# Mutating an antibody Fv against an AraC family transcriptional regulator

The target was an AraC family transcriptional regulator from Bacteroidaceae.

Target sequence: MIETLPSGIRLKNLIQSQHTEILSREKNNDKFLHLYDIGAYWVAFERSACRLNGLFSKSELTLFRVPDCVEYVVMASVPADEAEVCLSEFIILHDGIYRKVRSEHSLPTGDYRHWHEMAVRSVLL

Starting Fv, numbered sequentially along each chain: VH: QVQLKESGPGLVAPSQSLSITCTVSGFSLTKYLVHWVRQPPGKGLEWLGVILRSGTTYYNSALMSRLSINRDNSKSQVFLKLNSLQTDDTAIYYCARSGGFDFIVFAYWGQGTLVTVSA VL: DIQMTQSPASLSASVGETVTITCRASENIDIWLAWYQHKQGKSPQLLVYNAFRLAEGVPSRFSGSGSGTQFSLKINSLQPEDFGSYYCQHHDDLPPTFGGGTKLEIK

This is the structural model for those sequences.
Amino acid sequence: MIETLPSGIRLKNLIQSQHTEILSREKNNDKFLHLYDIGAYWVAFERSACRLNGLFSKSELTLFRVPDCVEYVVMASVPADEAEVCLSEFIILHDGIYRKVRSEHSLPTGDYRHWHEMAVRSVLL
Amino acid sequence: QVQLKESGPGLVAPSQSLSITCTVSGFSLTKYLVHWVRQPPGKGLEWLGVILRSGTTYYNSALMSRLSINRDNSKSQVFLKLNSLQTDDTAIYYCARSGGFDFIVFAYWGQGTLVTVSA
Amino acid sequence: DIQMTQSPASLSASVGETVTITCRASENIDIWLAWYQHKQGKSPQLLVYNAFRLAEGVPSRFSGSGSGTQFSLKINSLQPEDFGSYYCQHHDDLPPTFGGGTKLEIK
């Protein structure tokens, strides 16, 4: 029986193998919450992280750098059991670890850029 | 064992309302979505709407002022209502269940029911 | 809403031939594209989802490909039962929309 990998290793693998696809989904993302189930947590990036952080006040913010990206990438994480209870009914697409939720609220670029700057500042303190 | 069956009125007059019931078996409406799709004679498939597990509804934008979708999970039924009927609402109406892995791909379909809108 | 443009509208072919039907999305839909077969007098049948994944029970002579805005359904070695109409449908968002259809007729 193959044991389940720890969430930290799953997160590392996700970023290493899929960072281009993840960031592509976030480019001009004005209506979706893109989520990734890494075991103990569901994670979201950039605009989706902003949306997840707004839904879960206890969500944790983490910063990463990836190849070919000058700015920090902001990630939000929520415990998987909390995310499942609150979000599973709203999922419109599920493929492996990927979940897609349609958001009813727009996220204007100015509001997102402000949030991103504050998120980076808050983690780096 | 997954089955969907549409039950509708057959013939309806213009300006009246259309009501169709989709009765399902072999699965729970708390786990799977049921969508409505129609096909006018000689034309292609047209998606009509869905009620999500949360109760939120989405409708075809061209028809949304006239459509409503409701469900009764305990009776395993989903209901389509289309108001202010026109003759071009004549079509075969289908209900279809999503796949377990994706909620807007139609893996199972009912037989369809023909509804004719005519004076 | 995302518009799906399907071509050709009709196609004639003989048993044993290979045909390709194409579908274009008005915006990037990643790989979230499905194909259906619809024969007169029957309900539609799912053939492909996620651009390339065959639905259960679908013969391997069917294959889907594409991503982004351009997609194809290929049917190798046509059989008599393959004649009918084919529809693409995106499943990227609500509302999903169908292409206009392709009628595949026996030559």

All structures and binding outcomes described here were computed predictions, not measurements.

1. Variant VH I104->F had lower predicted affinity than the starting design, which remained the current lead. In CDR-H3, isoleucine had only grazed target I92, whereas phenylalanine packed against it. The added contact did not explain the decline.

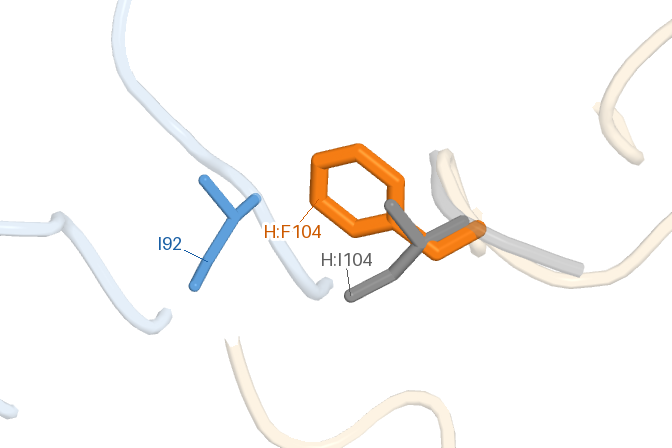
VH I104->F beside target I92, with the old side chain gray, the new one orange and the target blue. Here and below, any dashes link polar atoms that lie close in one sampled model; the text goes by what most predictions agree on, which may be fewer bonds.

2. Within the binder, VL R53->L and VL D92->G greatly decreased predicted affinity, leaving no reliable pose. VL R53 in CDR-L2 had merely brushed target D95, but VL D92 in CDR-L3 had held target K100 through a backbone hydrogen bond and a salt bridge. Losing that polar side chain seemed the likelier cause.

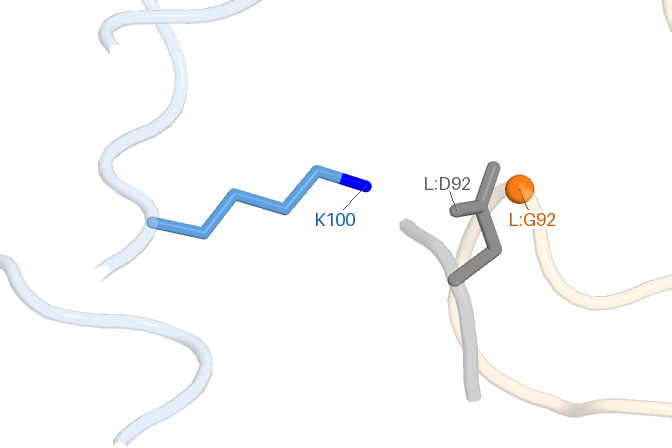
VL D92->G beside target K100.

3. Incorporating VL R53->W and VL L94->I was predicted to reduce affinity sharply, and the complex could not be placed with confidence. Both original residues were marginal, VL R53 skimming target D95 and VL L94 skimming target I92 and R102. Such light contacts left the loss unexplained.

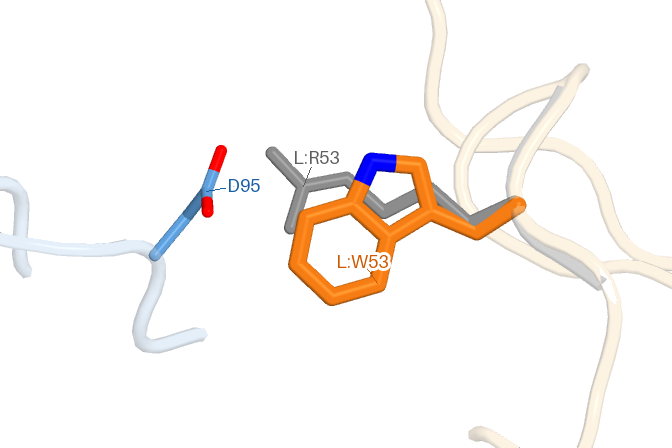
VL R53->W, overlaid on the earlier pose, near target D95.

4. The candidate with VH Y58->F and VL D93->S fell far below the current lead in predicted affinity and had no dependable pose. VH Y58 in CDR-H2 had rested against target R102. VL D93 had formed salt bridges with target K31 and R102 while touching target F32. Phenylalanine preserved the ring, so the greater cost probably came from removing an acid between two basic residues.

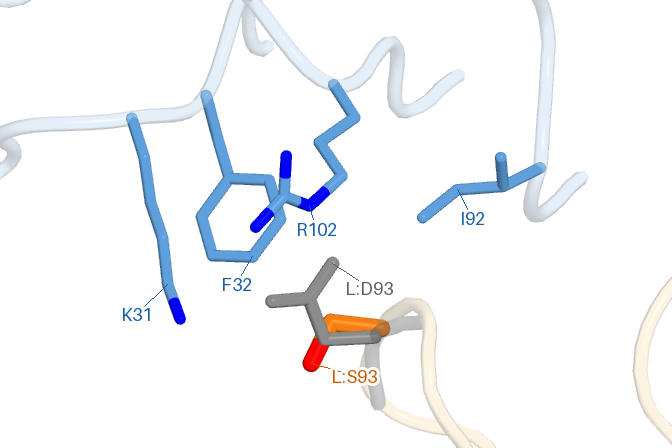
VL D93->S, overlaid on the earlier pose, with target K31, F32, I92 and R102.

5. The mutations VH S54->K and VL D92->N increased predicted affinity, and both entered the current lead. In CDR-H2, serine had lain against target E89 and F90; lysine kept the E89 contact and added a backbone hydrogen bond to it. VL N92 retained the backbone bond to target K100 and replaced the salt bridge with a hydrogen bond. A charge there thus appeared dispensable, although neither mutation could be credited alone.

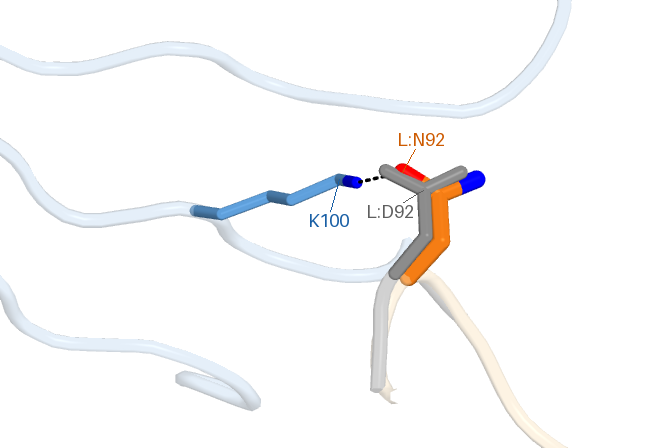
VL D92->N beside target K100.

6. Incorporating VH L52->N and VL W32->N reduced modelled affinity steeply and left the pose uncertain. VH L52 had scarcely reached target E89, whereas VL W32 in CDR-L1 had covered target L93, D95 and Y98. Asparagine may have been too short to reach that surface.

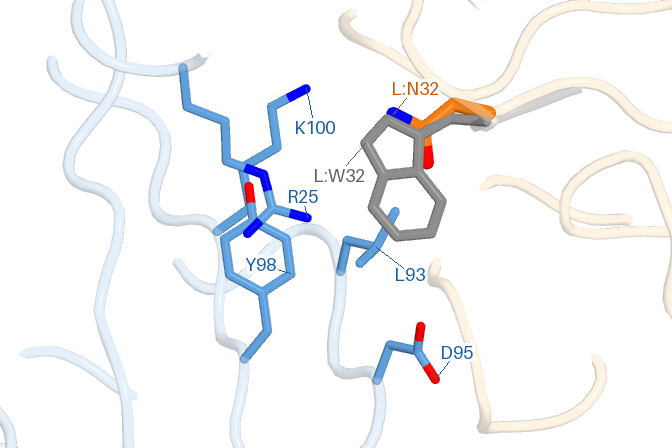
VL W32->N, overlaid on the earlier pose, with target L93, D95 and Y98.

7. With VH R53->V and VL N92->W, predicted affinity dropped far below the current lead, and no convincing pose emerged. VH R53 had packed against target E89 and formed a salt bridge that valine could not supply. Tryptophan put a bulky ring where a small amide had bonded to target K100. Either mutation could have been responsible.

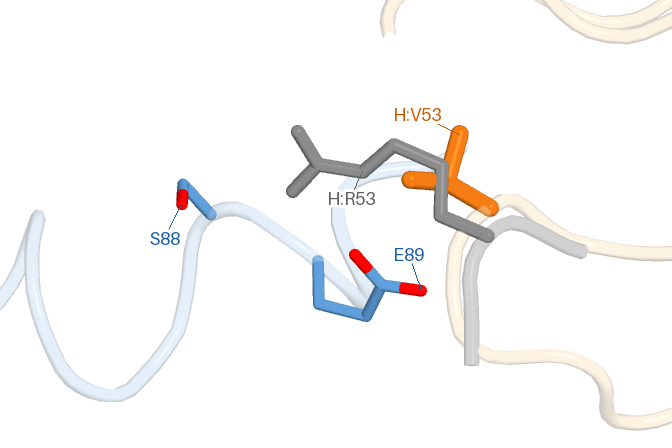
VH R53->V, overlaid on the earlier pose, with target S88 and E89.

8. Within CDR-H2, VH R53->D and VH K54->R greatly decreased predicted affinity, with no trustworthy pose. Both original residues had engaged target E89, the first by a salt bridge and the second by a backbone hydrogen bond. Arginine conserved the lysine's charge, so repulsion between the new aspartate and E89 was the more plausible fault.

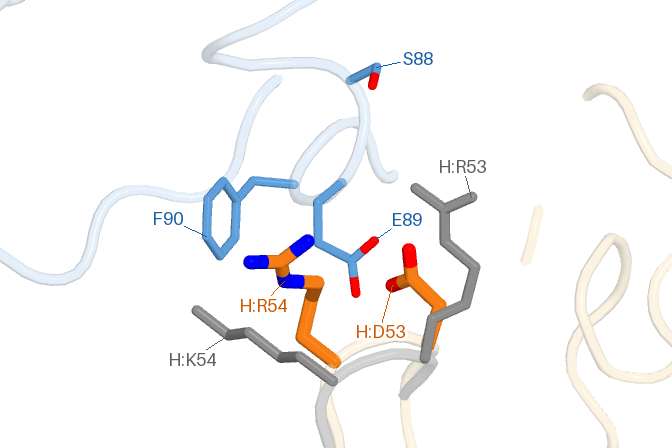
VH R53->D and VH K54->R, overlaid on the earlier pose, with target S88, E89 and F90.

9. Incorporating VH K54->Y and VL L94->I left predicted affinity about the same, and the current lead stood. Tyrosine still lay against target E89 but lacked the backbone hydrogen bond. VL I94 kept a backbone bond to target R102 and added packing against target I92. Elsewhere, VH L52 replaced VH R53 in packing against E89, and VH F103 lost a backbone bond to I92. Gains and losses may have cancelled.

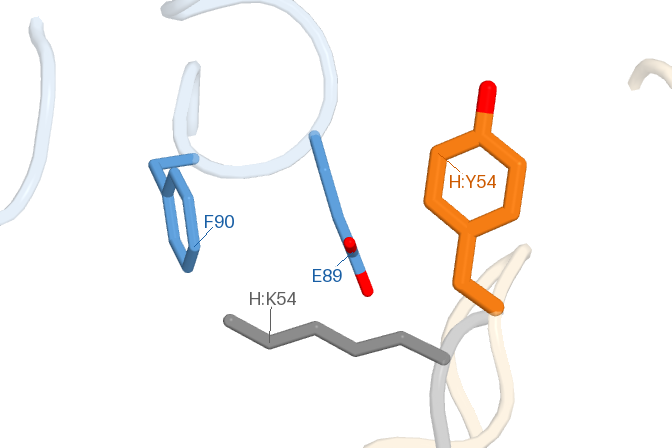
VH K54->Y beside target E89 and F90.

10. The candidate carrying VL W32->N and VL R53->Y had far lower predicted affinity than the current lead and no settled pose. VL R53 had only glanced off target D95. As in candidate 6, suspicion fell on replacing the tryptophan that spanned target L93, D95 and Y98 with a short asparagine.

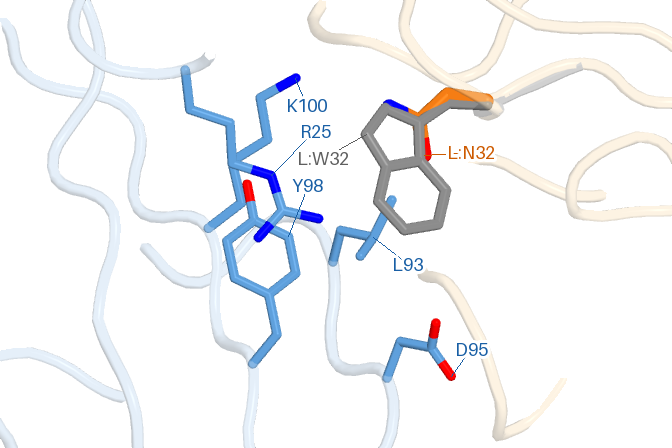
VL W32->N, overlaid on the earlier pose, with target R25, L93, D95, Y98 and K100.

11. Within CDR-L3, VL N92->K and VL L94->I decreased computed affinity severely, leaving the pose unresolved. The original residues had hydrogen-bonded to target K100 and R102, respectively. Since candidate 9 had tolerated the isoleucine, the likelier problem was a long, positive side chain facing K100.

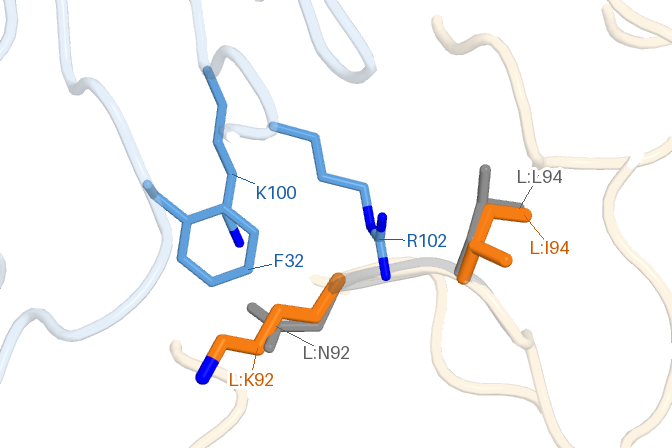
VL N92->K and VL L94->I, overlaid on the earlier pose, with target F32, K100 and R102.

12. Incorporating VH F101->Y and VL R53->Y was predicted to reduce affinity. In CDR-H3, tyrosine lay against target H94 as phenylalanine had, while VL Y53 gave up a faint contact with target D95. VH R53 also lost its packing against target E89, and VH F103 its backbone bond to target I92, suggesting an indirect cost.

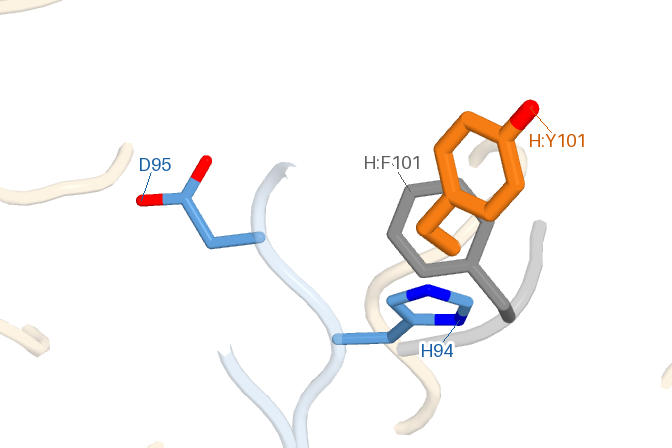
VH F101->Y beside target H94 and D95.

13. Variant VL D30->L showed much lower predicted affinity than the current lead and could not be positioned reliably. This CDR-L1 aspartate had formed a salt bridge with target R25 while lying near the like charge of target E21. The single mutation implied that the bridge was worth more than relief from that repulsion.

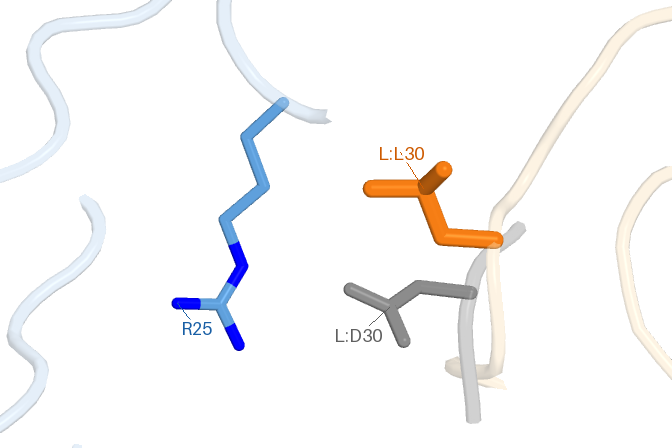
VL D30->L beside target R25.

14. Within the binder, VH F101->N increased predicted affinity and joined the current lead. Asparagine stayed against target H94 and added a backbone-to-backbone hydrogen bond with it. VH L52 and VH I104 gained packing against target I91, and the latter against target L93 too. In exchange, VH K54 and VL L94 lost their backbone bonds, and VH F103 its packing against target I92. The smaller residue probably let CDR-H3 approach the target strand more closely than either aromatic ring had.

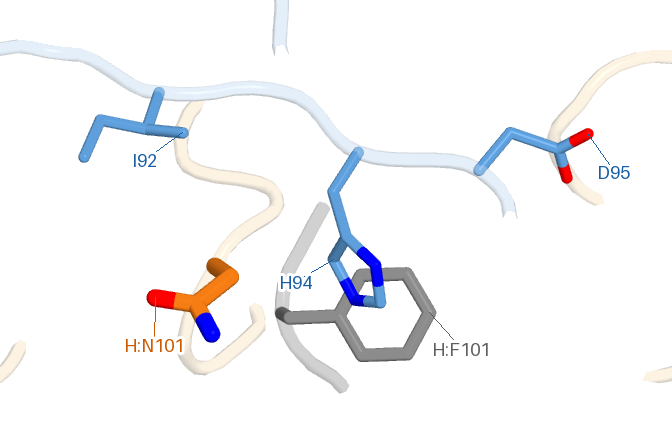
VH F101->N beside target I92, H94 and D95.

15. Incorporating VH D102->Q and VL W32->Q did not appreciably alter predicted affinity, and neither was kept. VH Q102 preserved the packing against target L93. VL W32 had covered target L93, H94, Y98 and K100, whereas glutamine only brushed L93 and K100. The pose shifted: VH L52 moved from target I91 to E89, VH I104 lost its packing, and VH K54 gained hydrogen bonds to target V85 and E89. Those bonds may have offset the missing ring.

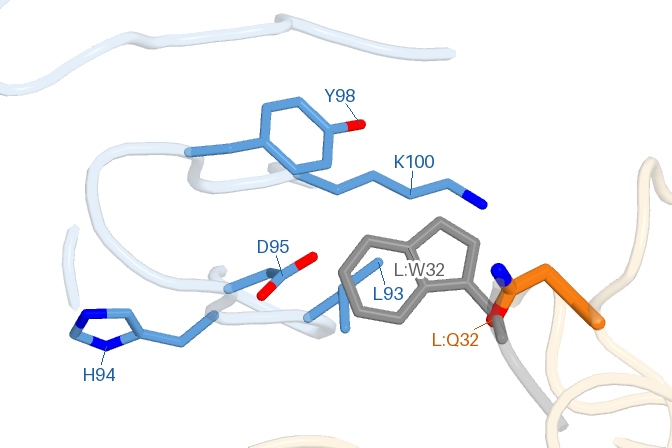
VL W32->Q with target L93, H94, D95, Y98 and K100.

16. With VH Y58->R and VH D102->K, predicted affinity fell far below the current lead. The tyrosine had hydrogen-bonded to target R102 and E104; arginine instead brought a like charge close to R102. VH K102 gave up target L93 and hardly reached target H94. Although VH F103 gained contact with L93, VH N101 lost its backbone bond to H94. Repulsion and weakened strand pairing probably both contributed.

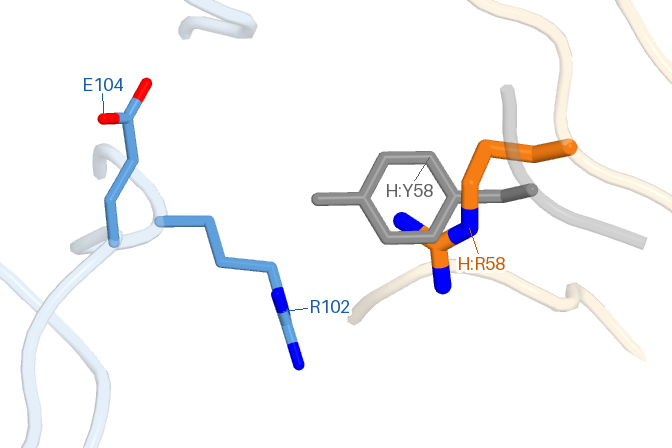
VH Y58->R beside target R102 and E104.

17. The mutations VL N50->D and VL L94->I increased predicted affinity, and both were kept. In CDR-L2, asparagine had hydrogen-bonded to target D95 and the backbone of target H94, whereas aspartate only grazed H94. VL I94 packed against target I91 as leucine had. VH N101 gained two hydrogen bonds to the D95 backbone, VH Y58 traded target R102 for I91, and VH R53 lost a bond to target S88. The benefit may have come from this rearrangement, but neither mutation was isolated.

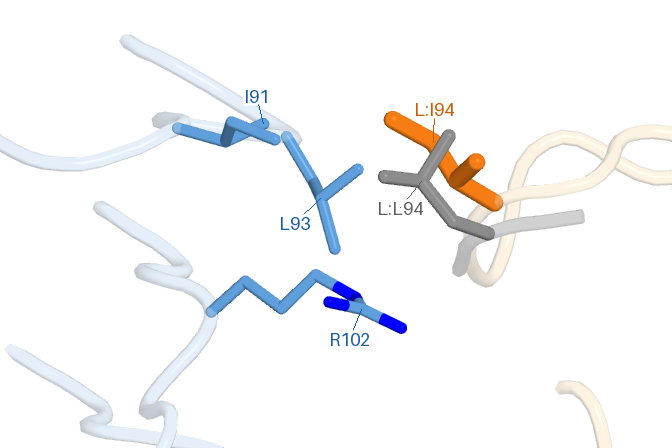
VL L94->I beside target I91, L93 and R102.

Candidate 17 was the best overall, with a confidently modelled interface and predicted binding far better than at the start. It carried VH S54->K, VH F101->N, VL N50->D, VL D92->N and VL L94->I.

Final design: VH: QVQLKESGPGLVAPSQSLSITCTVSGFSLTKYLVHWVRQPPGKGLEWLGVILRKGTTYYNSALMSRLSINRDNSKSQVFLKLNSLQTDDTAIYYCARSGGNDFIVFAYWGQGTLVTVSA VL: DIQMTQSPASLSASVGETVTITCRASENIDIWLAWYQHKQGKSPQLLVYDAFRLAEGVPSRFSGSGSGTQFSLKINSLQPEDFGSYYCQHHNDIPPTFGGGTKLEIK

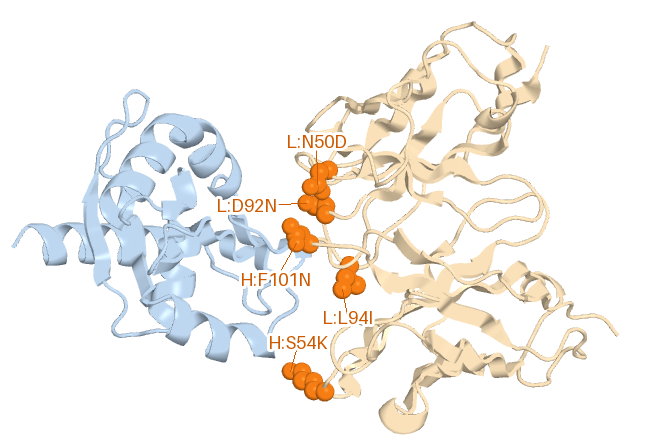
The final complex, with the target pale blue, the binder pale orange and the mutated side chains as orange spheres.

The predictions favored a binder that paired CDR-H3 with the target's strand, through backbone bonds from VH F103 to target L93 and from VH N101 to target D95. At VH 101, asparagine served better than an aromatic ring. Nearby, target I91 gathered hydrophobic and aromatic side chains: VH L52, VH Y58, VH F103 and VL I94. VL W32 covered target H94, Y98 and K100, although glutamine was tolerated there in one shifted pose.

Around this core, the predictions favored complementary polar groups: acids at VL 30 for target R25 and at VL 93 for target K31 and R102, a small hydrogen-bonding residue at VL 92 for target K100, and basic CDR-H2 residues near target E89. They disfavored leucine at VL 30 and phenylalanine at VH 104. Less certainly, since the evidence came from paired mutations, they disfavored glycine, tryptophan or lysine at VL 92, serine at VL 93, asparagine at VL 32, valine or aspartate at VH 53, and arginine at VH 58.